# How a nanobody meets a DUF6455 family protein, one substitution at a time

The target is a DUF6455 family protein from Paracoccaceae, and the binder is a nanobody, a single antibody domain that makes its contacts mainly through three loops, CDR1 to CDR3.

Target sequence: MIGLTRLDRHATLVGRMAETTGIDMADALVTGRLSGPSLRGAVLRCCGCDKAEACQGWLDAQERGRQERQAGAAPATAPDYCRNRDLMARLRP

Starting nanobody: EVQLVESGGGLVQTGDSLRLSCAASGSGLLLVVFAWFRQAPGKQRELVARVSLITGTSYADFAKVRFTISRDTAKQTVYLQMSSLRPEDTAVYYCAVNKGGRLYWGQGTQVTVSS

Predicted structure:
């Protein structure tokens, strides 16, 4: 079994949230719009969130819907409870 | 959703090197944990190595010296470089990823090391 740390689990949620809200996180890192420390900070903020189960469920639903929708549909907006909602909004193209 | 395809296995001799590749497809894979596992005949599947952009790499004790896990994020590919292979390394090697608490597995690639 892969031994996942709390950091690993929340890093996965941050990555899924970014994708769901239309953020190309890899590009943001390469172009300097997102720094390594800021990325680690986002993961730590997510670790402090008490809504991880709701977040996972919301992301699951968004990913299912995106797979079945036409290309070009507007990306979702992060839920109000997401501690990274402001970061996601700032990184949006 | 997530698909993993291993390649690079084969029959080699003791002392040889071999590089396994795992091509990953799907979304949301930048920050996930990738791992290599192996399963020898009659034994349980065991972790070989894992890699994450956030938490780095770690290795099983038997792999620490001879194996190196790495990742090419541009190609969405994870590698296992194996050196100084021994007959005891004979196994099916599996690529795995943990996304959202769910494990996804490849089909496996056979590595056979002869004396």
């Amino acid at each position: 079994m892969i031994g996942l740390t709390r950091l690993d689990r929340h890093a996965t949620l941050v990555g899924r949230m970014a994708e769901t809200t239309g953020i190309d996180m890899a590009d943001a890192l390469v172009t300097g719009r997102l720094s390594g420390p800021s990325l680690r900070g986002a993961v730590l903020r997510c670790c402090g969130c008490d809504k991880a189960e709701a977040c996972q469920g919301w992301l699951d639903a968004q990913e299912r819907g995106r797979q079945e929708r036409q290309a070009g549909a507007a990306p979702a907006t992060a839920p109000d409870y997401c501690r990274n909602r402001d970061l996601m909004a700032r990184l949006r193209p | 959703e997530v698909q993993l395809v291993e390649s690079g296995g084969g029959l080699v001799q003791t002392g040889d090197s071999l590089r396994l590749s795992c091509a990953a497809s799907g979304s949301g894979l930048l920050l996930v944990v990738f791992a290599w596992f192996r399963q020898a005949p009659g034994k349980q599947r065991e972790l070989v190595a894992r890699v994450s952009l956030i938490t780095g790499t770690s290795y099983a004790d038997f792999a620490k010296v001879r194996f190196t896990i790495s990742r090419d994020t541009a190609k969405q590919t994870v590698y296992l470089q194996m050196s100084s292979l021994r007959p005891e390394d004979t196994a099916v090697y599996y690529c795995a990823v943990n996304k959202g608490g769910r494990l996804y597995w490849g089909q496996g690639t056979q590595v056979t090391v002869s004396s």

Residues are numbered sequentially along each chain. Nobody has measured binding here: the structures and the effects of every substitution alike come from a structure prediction model. Each variant is built on the template, meaning the best design so far.

## CDR1 over the target's helices

What does L30V do to the binding strength of this binder? Binding strength is predicted to increase. Leu30 lies in the nanobody's CDR1, against the target's Met25 and Ala26. Val30 keeps both contacts, while neighboring Leu31 adds one to Met25. A smaller hydrophobic side chain evidently still suits this greasy patch, and may let its neighbor settle closer. Val30 joins the template.

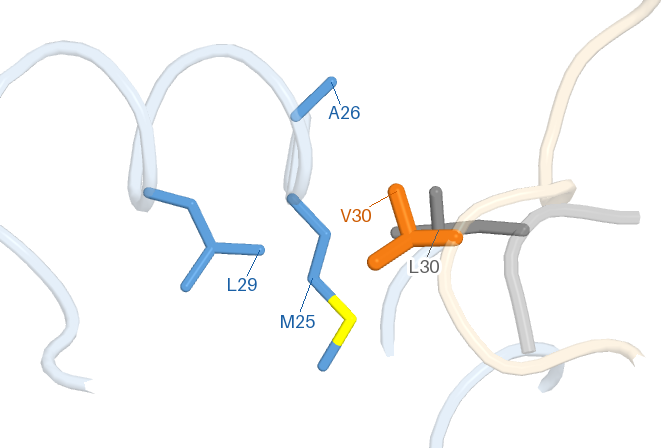
Close-up of L30V, with the old side chain in gray, the new one in orange and the target's Met25, Ala26 and Leu29 in blue. Dashes in these pictures mark polar contacts in a single prediction; the text goes by what most predictions agree on, which may be fewer bonds.

## CDR2 beside Asp8

Does the T55K variant enhance binding of the nanobody to the target? No, the model expects it to reduce binding. Thr55, in CDR2, touches the target's Leu7 and Asp8 and hydrogen-bonds to Asp8. Lys55 forms a salt bridge with Asp8 instead, but the binder's Arg50 loses its own salt bridge there and Ser52 loses a hydrogen bond. A likely reading is that the new positive charge competes for an acid that is already well served. The template keeps Thr55.

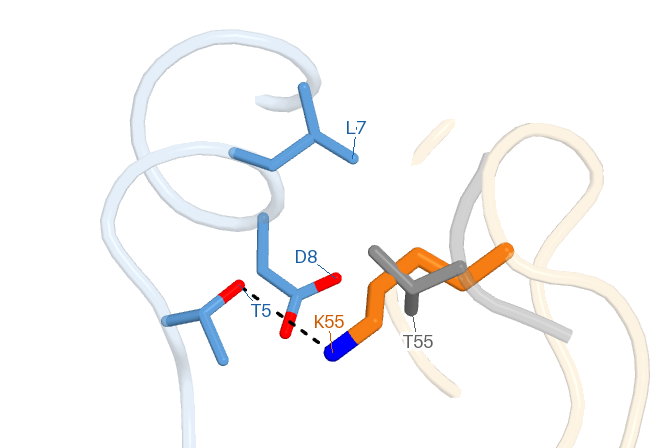
Close-up of T55K beside the target's Thr5, Leu7 and Asp8.

Is T55R, the other common way to place a positive charge here, worth pursuing for binding? No, it is predicted to bind worse. Arg55 also pairs with the target's Asp8, and again Arg50 and Ser52 let go of that residue. The side chain now rests on Thr5, while the binder's Ile54 gains contact with Leu7. As with lysine, one salt bridge seems to be exchanged for another, with no net gain in charge pairing. Thr55 stays.

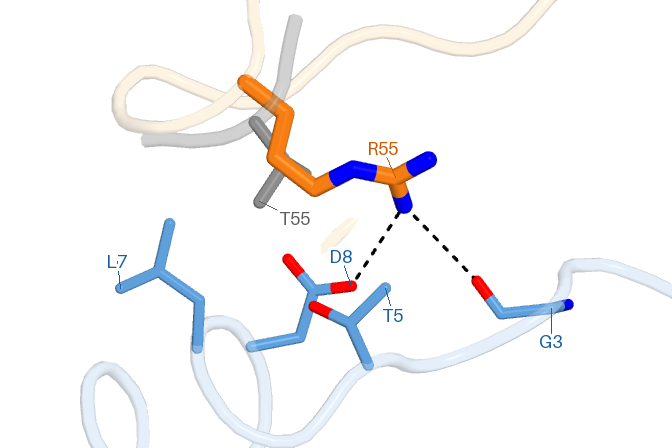
Close-up of T55R beside the target's Gly3, Thr5, Leu7 and Asp8.

What happens to binding strength when S52Y + T55N changes two CDR2 positions together? Binding strength is predicted to fall sharply. In the template, Ser52 and Thr55 both hydrogen-bond to the target's Asp8. For the variant, the model finds no placement it can trust, so there are no new contacts to interpret. Tyrosine is far bulkier than serine and may not fit, but the pair was not separated, so neither substitution can be blamed alone. Both are dropped.

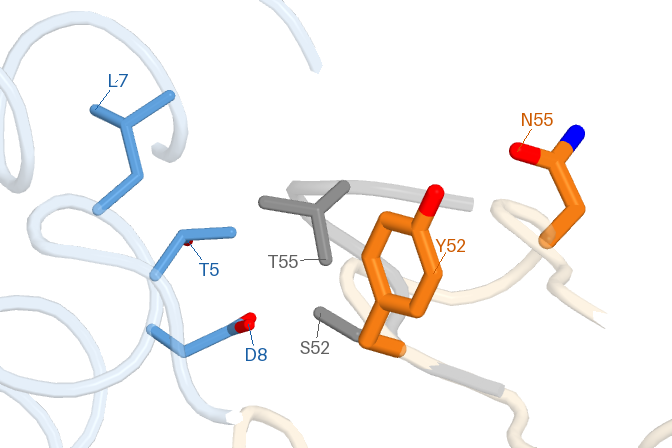
Close-up of S52Y + T55N, laid onto the earlier design's pose, near the target's Thr5, Leu7 and Asp8.

## From the CDR1 core to CDR3

Does L31I + N98I enhance binding? No, it is predicted to reduce binding by a wide margin. Leu31 sits deep in CDR1's contact with the target, touching Ala11, Val14, Met25 and Leu39; Asn98, in CDR3, rests on the target's Leu4. The variant again lacks a dependable pose. Isoleucine is as greasy as leucine but differently shaped, which could matter in a crowded spot, though this pairing cannot show which position is at fault. The template is unchanged.

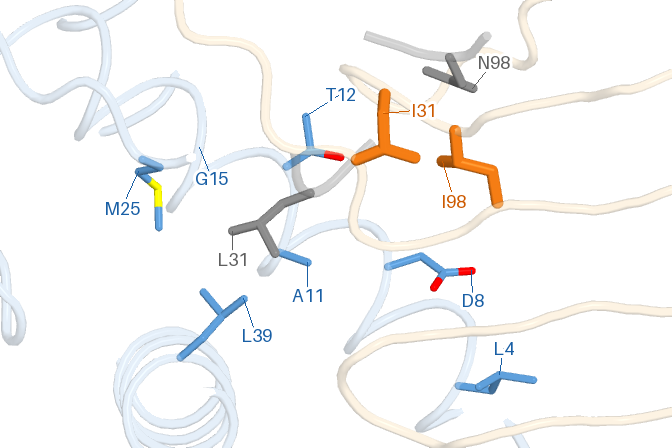
Close-up of L31I + N98I, with the target's Leu4, Asp8, Ala11, Thr12, Gly15, Met25 and Leu39.

Is the G100E variant worth pursuing for binding? No, the prediction is that it binds worse. Gly100, in CDR3, only grazes the target's Thr12 and Arg16. Glu100 reaches Arg16 and forms a salt bridge, which looks like a clear gain on paper. It also brings a negative charge close to the target's Asp60, and that repulsion may offset the new bond. Gly100 remains.

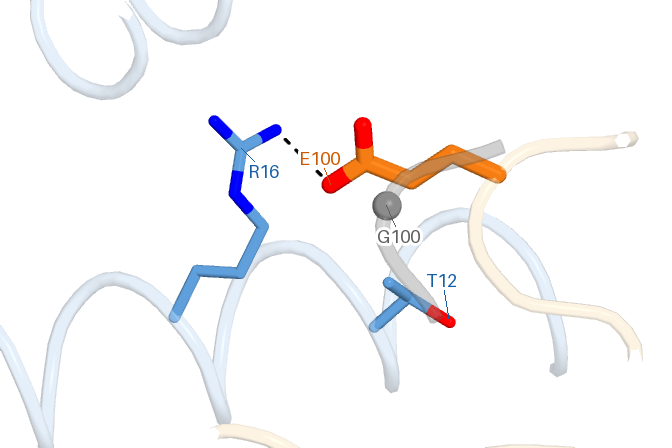
Close-up of G100E beside the target's Thr12 and Arg16.

What is the effect of L103Q on binding strength? Binding strength is predicted to increase. Leu103, in CDR3, touches the target's Ile2. Gln103 keeps that contact, adds one to Met1 and hydrogen-bonds to the backbone of Ile2, although the binder's Ser52 loses its hydrogen bond to Asp8. Glutamine plausibly helps because it can satisfy a polar backbone while still lying against hydrophobic side chains. The template now carries Val30 and Gln103.

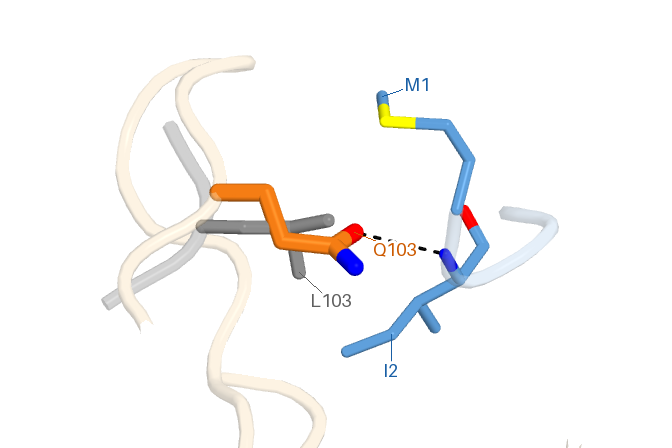
Close-up of L103Q beside the target's Met1 and Ile2.

Does V97A, at the start of CDR3, enhance binding? No, it is predicted to reduce binding severely. Both Val97 and Ala97 make only glancing contact with the target's Ile2, so direct contact does not explain the drop. The changes appear elsewhere: the binder's Ser27 loses its hydrogen bond to Glu19, and Leu31 loses Ala11 and Val14. Perhaps the smaller side chain supports the nanobody's own loops less well. Val97 stays.

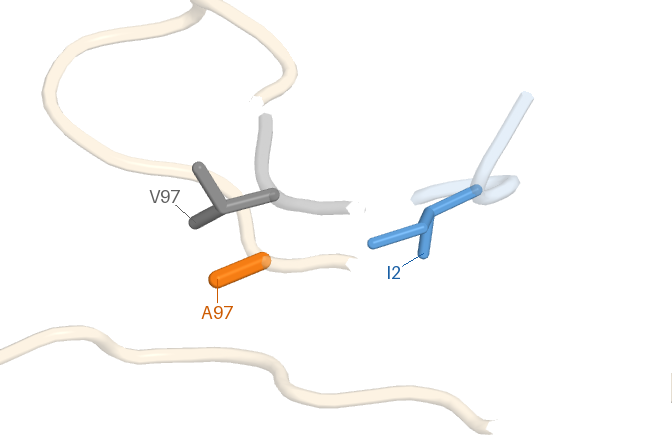
Close-up of V97A beside the target's Ile2.

## The edge of CDR1 near Glu19

Is S27D + S52F worth pursuing for binding? No, it is predicted to bind far worse. Ser27, in CDR1, hydrogen-bonds to the target's Glu19, while Ser52, in CDR2, lies lightly against Asp8. The model offers no reliable pose for the variant. Asp27 would put a negative charge near an acidic residue, and Phe52 would put a large greasy ring near another; either could hurt, and the pair leaves the question open. Both serines stay.

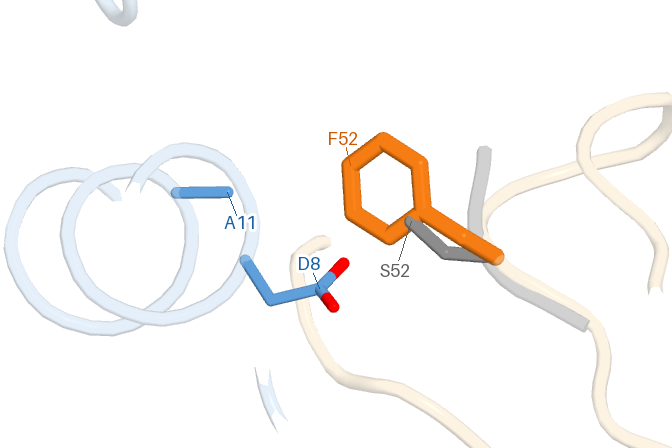
Close-up of S52F, laid onto the earlier design's pose, near the target's Asp8 and Ala11.

How does G28P affect the binding strength of this binder? Binding strength is predicted to be essentially unaffected. Gly28, next to Ser27 in CDR1, barely meets the target's Glu19. Pro28 makes fuller contact with it, but Ser27 loses its hydrogen bond to the same residue. The gain and the loss may simply cancel. With no predicted advantage, the template keeps Gly28.

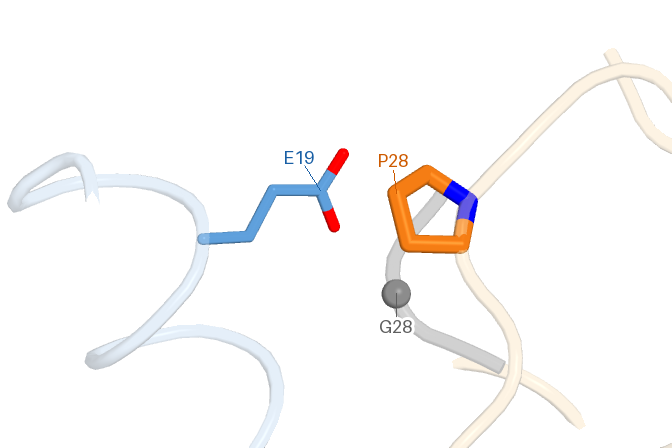
Close-up of G28P beside the target's Glu19.

## CDR3 and CDR2 around the target's first residues

Does the N98Y variant enhance binding? No, binding is predicted to be about the same. Asn98, in CDR3, now makes only light contact with the target's Ile2 and Leu4. Tyr98 rests more firmly on Leu4, as an aromatic ring can on a greasy residue, but no hydrogen bond comes with it. The added contact seems too modest to shift the prediction, and Asn98 is retained.

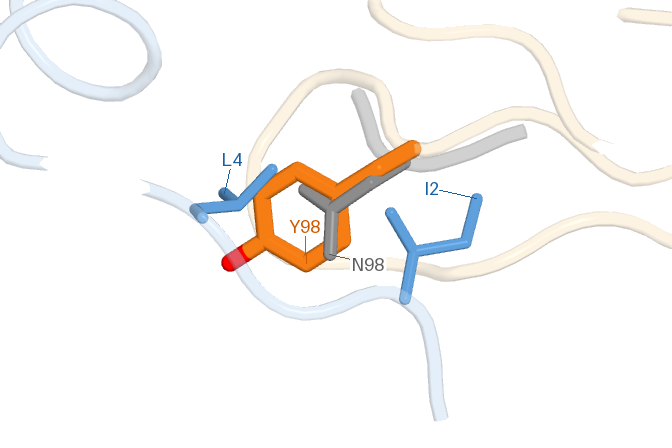
Close-up of N98Y beside the target's Ile2 and Leu4.

Is T55V worth pursuing for binding? Not on this prediction, which leaves binding roughly unchanged. Val55 keeps the contacts of Thr55 with the target's Leu7 and Asp8 but, having no polar group on its side chain, gives up the hydrogen bond to Asp8. The binder's Ser52 picks one up instead, which may be why the loss goes unnoticed. Thr55 stays in the template.

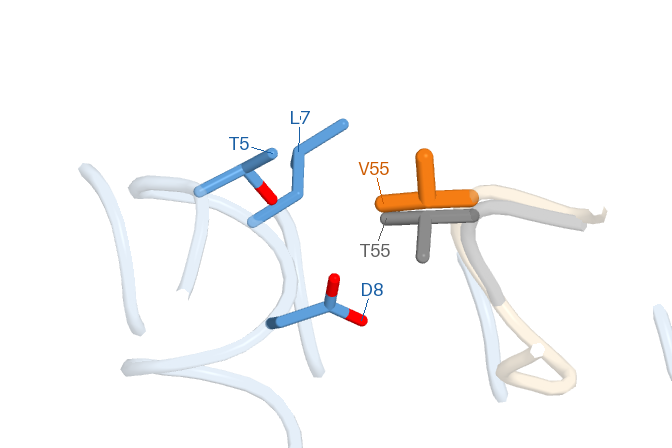
Close-up of T55V beside the target's Thr5, Leu7 and Asp8.

What does R50G do to binding strength? Binding strength is predicted to decrease. Arg50, in CDR2, forms a salt bridge with the target's Asp8 and hydrogen-bonds to the backbone of Gly3. Gly50 has no side chain to do either and makes no steady contact with the target. Ser52 gains a hydrogen bond to Asp8, but this apparently cannot replace a charged partner. Arg50 is kept.

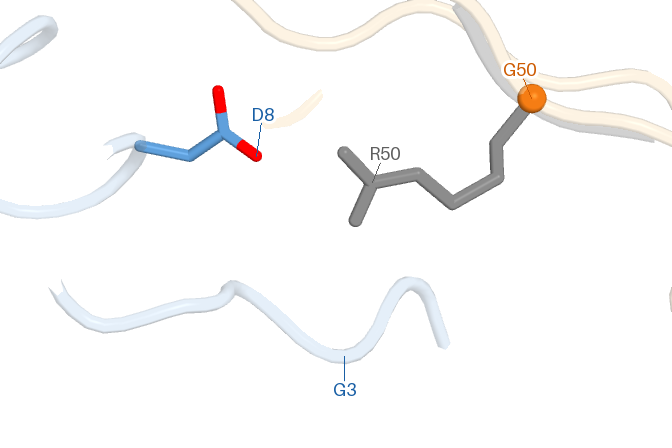
Close-up of R50G beside the target's Gly3 and Asp8.

Does N98V enhance binding of the nanobody? No, binding is predicted to stay about level. Val98 settles against the target's Ile2, and Ser52 gains a hydrogen bond to Asp8. Like tyrosine at this position, valine adds greasy contact without a polar link from its side chain to the target, and the predicted effect is similarly flat. Asn98 stays for now.

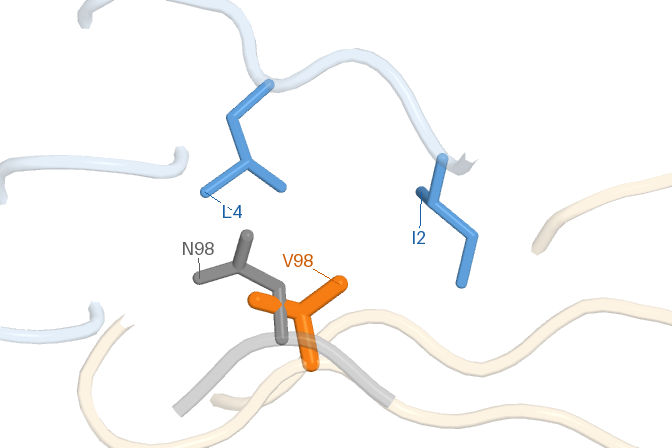
Close-up of N98V beside the target's Ile2 and Leu4.

Is N98K + G100Y, two changes in CDR3, worth pursuing for binding? Yes, it is predicted to bind better. Lys98 touches the target's Ile2 and Leu4 and hydrogen-bonds to the backbone of Ile2. Tyr100 lies against Arg16 and hydrogen-bonds to Glu19, where Gly100 only brushed Thr12. The binder's Ile54 loses Ala11. Both new side chains combine bulk with polarity, which may suit this mixed surface, but their shares of the gain are unknown. Both are carried forward, alongside Val30 and Gln103.

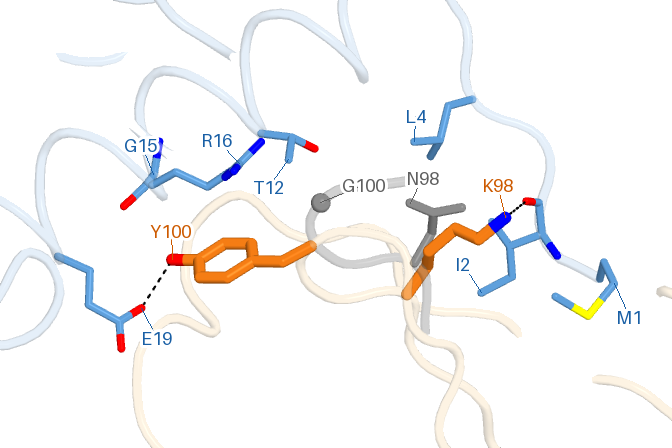
Close-up of N98K + G100Y, with the target's Met1, Ile2, Leu4, Thr12, Gly15, Arg16 and Glu19.

## The hydrophobic center of the interface

What is the impact of V33F on binding strength? Binding strength is predicted to drop steeply. Val33, in CDR1, touches the target's Ile2, Leu4 and Asp8. Phe33 keeps only Asp8, and the losses spread: Ala35 parts from Ile2, and Phe37 from both Met1 and Ile2. Phenylalanine is probably too large for this spot and disturbs its neighbors. Val33 stays.

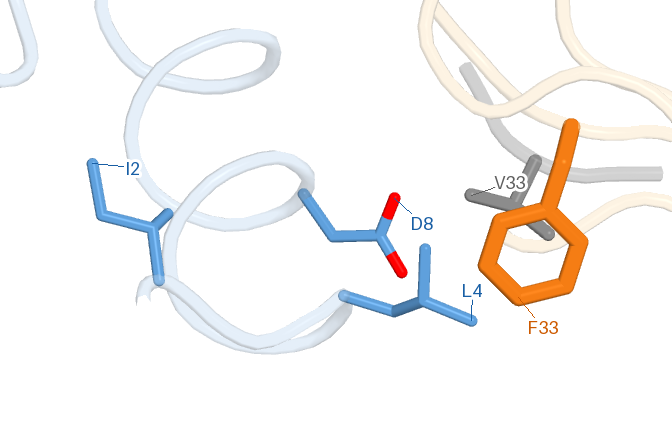
Close-up of V33F beside the target's Ile2, Leu4 and Asp8.

Does R50H + Q103F enhance binding? No, it is predicted to reduce binding greatly. Arg50 loses its salt bridge with the target's Asp8 and its hydrogen bond to Gly3's backbone; Gln103 loses Met1, Ile2 and its hydrogen bond to Ile2's backbone. Neither replacement holds a steady contact. Histidine carries a positive charge less readily than arginine, and phenylalanine's side chain cannot hydrogen-bond as glutamine's does. R50G already points to a cost at position 50, but the split here is unknown. The template stands.

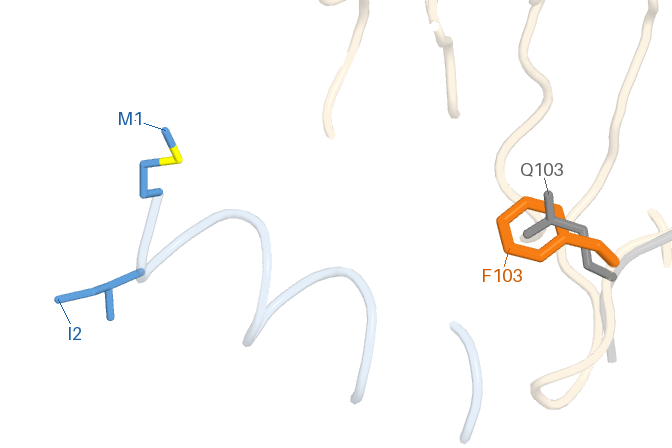
Close-up of Q103F beside the target's Met1 and Ile2.

Is L31W + V33W worth pursuing for binding? No, it is predicted to bind much worse. Leu31 and Val33 together cover the target's Ala11, Val14, Met25, Leu39, Ile2, Leu4 and Asp8. With two tryptophans, the model no longer gives a pose worth reading. Size is the likely problem, in keeping with V33F, although the two positions were not tested apart. Neither substitution is kept.

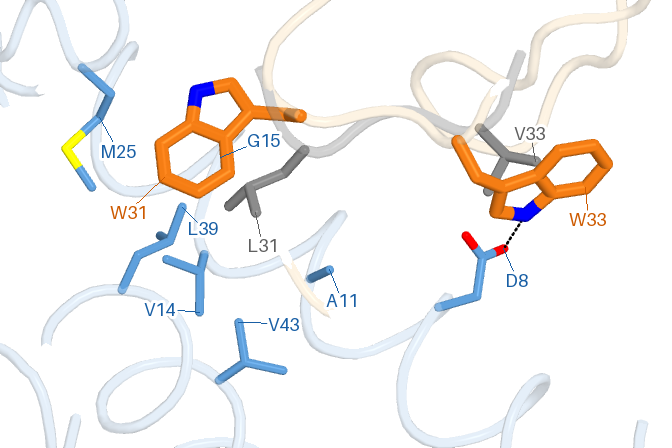
Close-up of L31W + V33W, with the target's Asp8, Ala11, Val14, Gly15, Met25, Leu39 and Val43.

## The design that comes out ahead

The best design overall carries L30V, N98K, G100Y and L103Q. It is predicted to bind far better than the starting nanobody, with moderate confidence in the modelled interface.

Final nanobody: EVQLVESGGGLVQTGDSLRLSCAASGSGLVLVVFAWFRQAPGKQRELVARVSLITGTSYADFAKVRFTISRDTAKQTVYLQMSSLRPEDTAVYYCAVKKYGRQYWGQGTQVTVSS

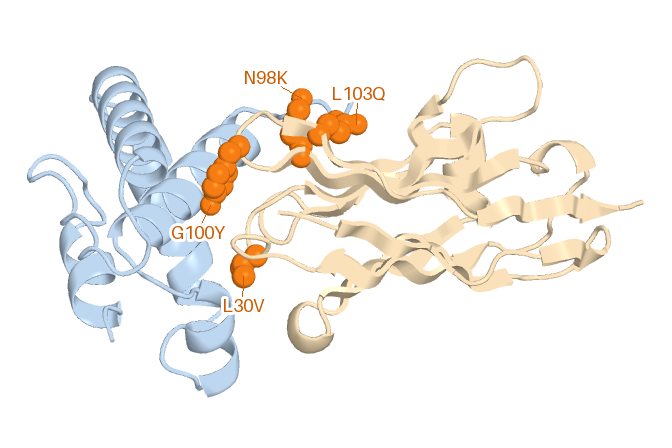
The whole final complex, with the target in pale blue, the binder in pale orange and the side chains that differ from the start shown as orange spheres.

## What this target wants from a binder

The predictions favor a compact, greasy CDR1. Val30 suits the patch around the target's Met25 and Ala26, and Val33 suits Ile2 and Leu4, where phenylalanine is predicted to be costly. Leu31 appears best left alone, though both of its replacements came with a second substitution.

In CDR2, they favor one well-placed positive charge: Arg50, facing the target's Asp8. Removing it is predicted to hurt, and so is adding a second at position 55, where a small side chain such as threonine or valine serves equally well. Large aromatics at position 52 look risky, but were only tried in pairs.

In CDR3, they favor side chains that reach the target's exposed backbone as well as its greasy surface. Gln103 does this at Ile2. Lys98 does too, and Tyr100 engages Arg16 and Glu19, though those two were only tested together. Greasy contact alone at position 98 is predicted to add little, and a negative charge at position 100 to do harm. Val97 deserves protection even though it hardly meets the target.

The broader lesson is to count what a new bond displaces. Several variants gain a salt bridge or a contact in the model and still fare no better than the template.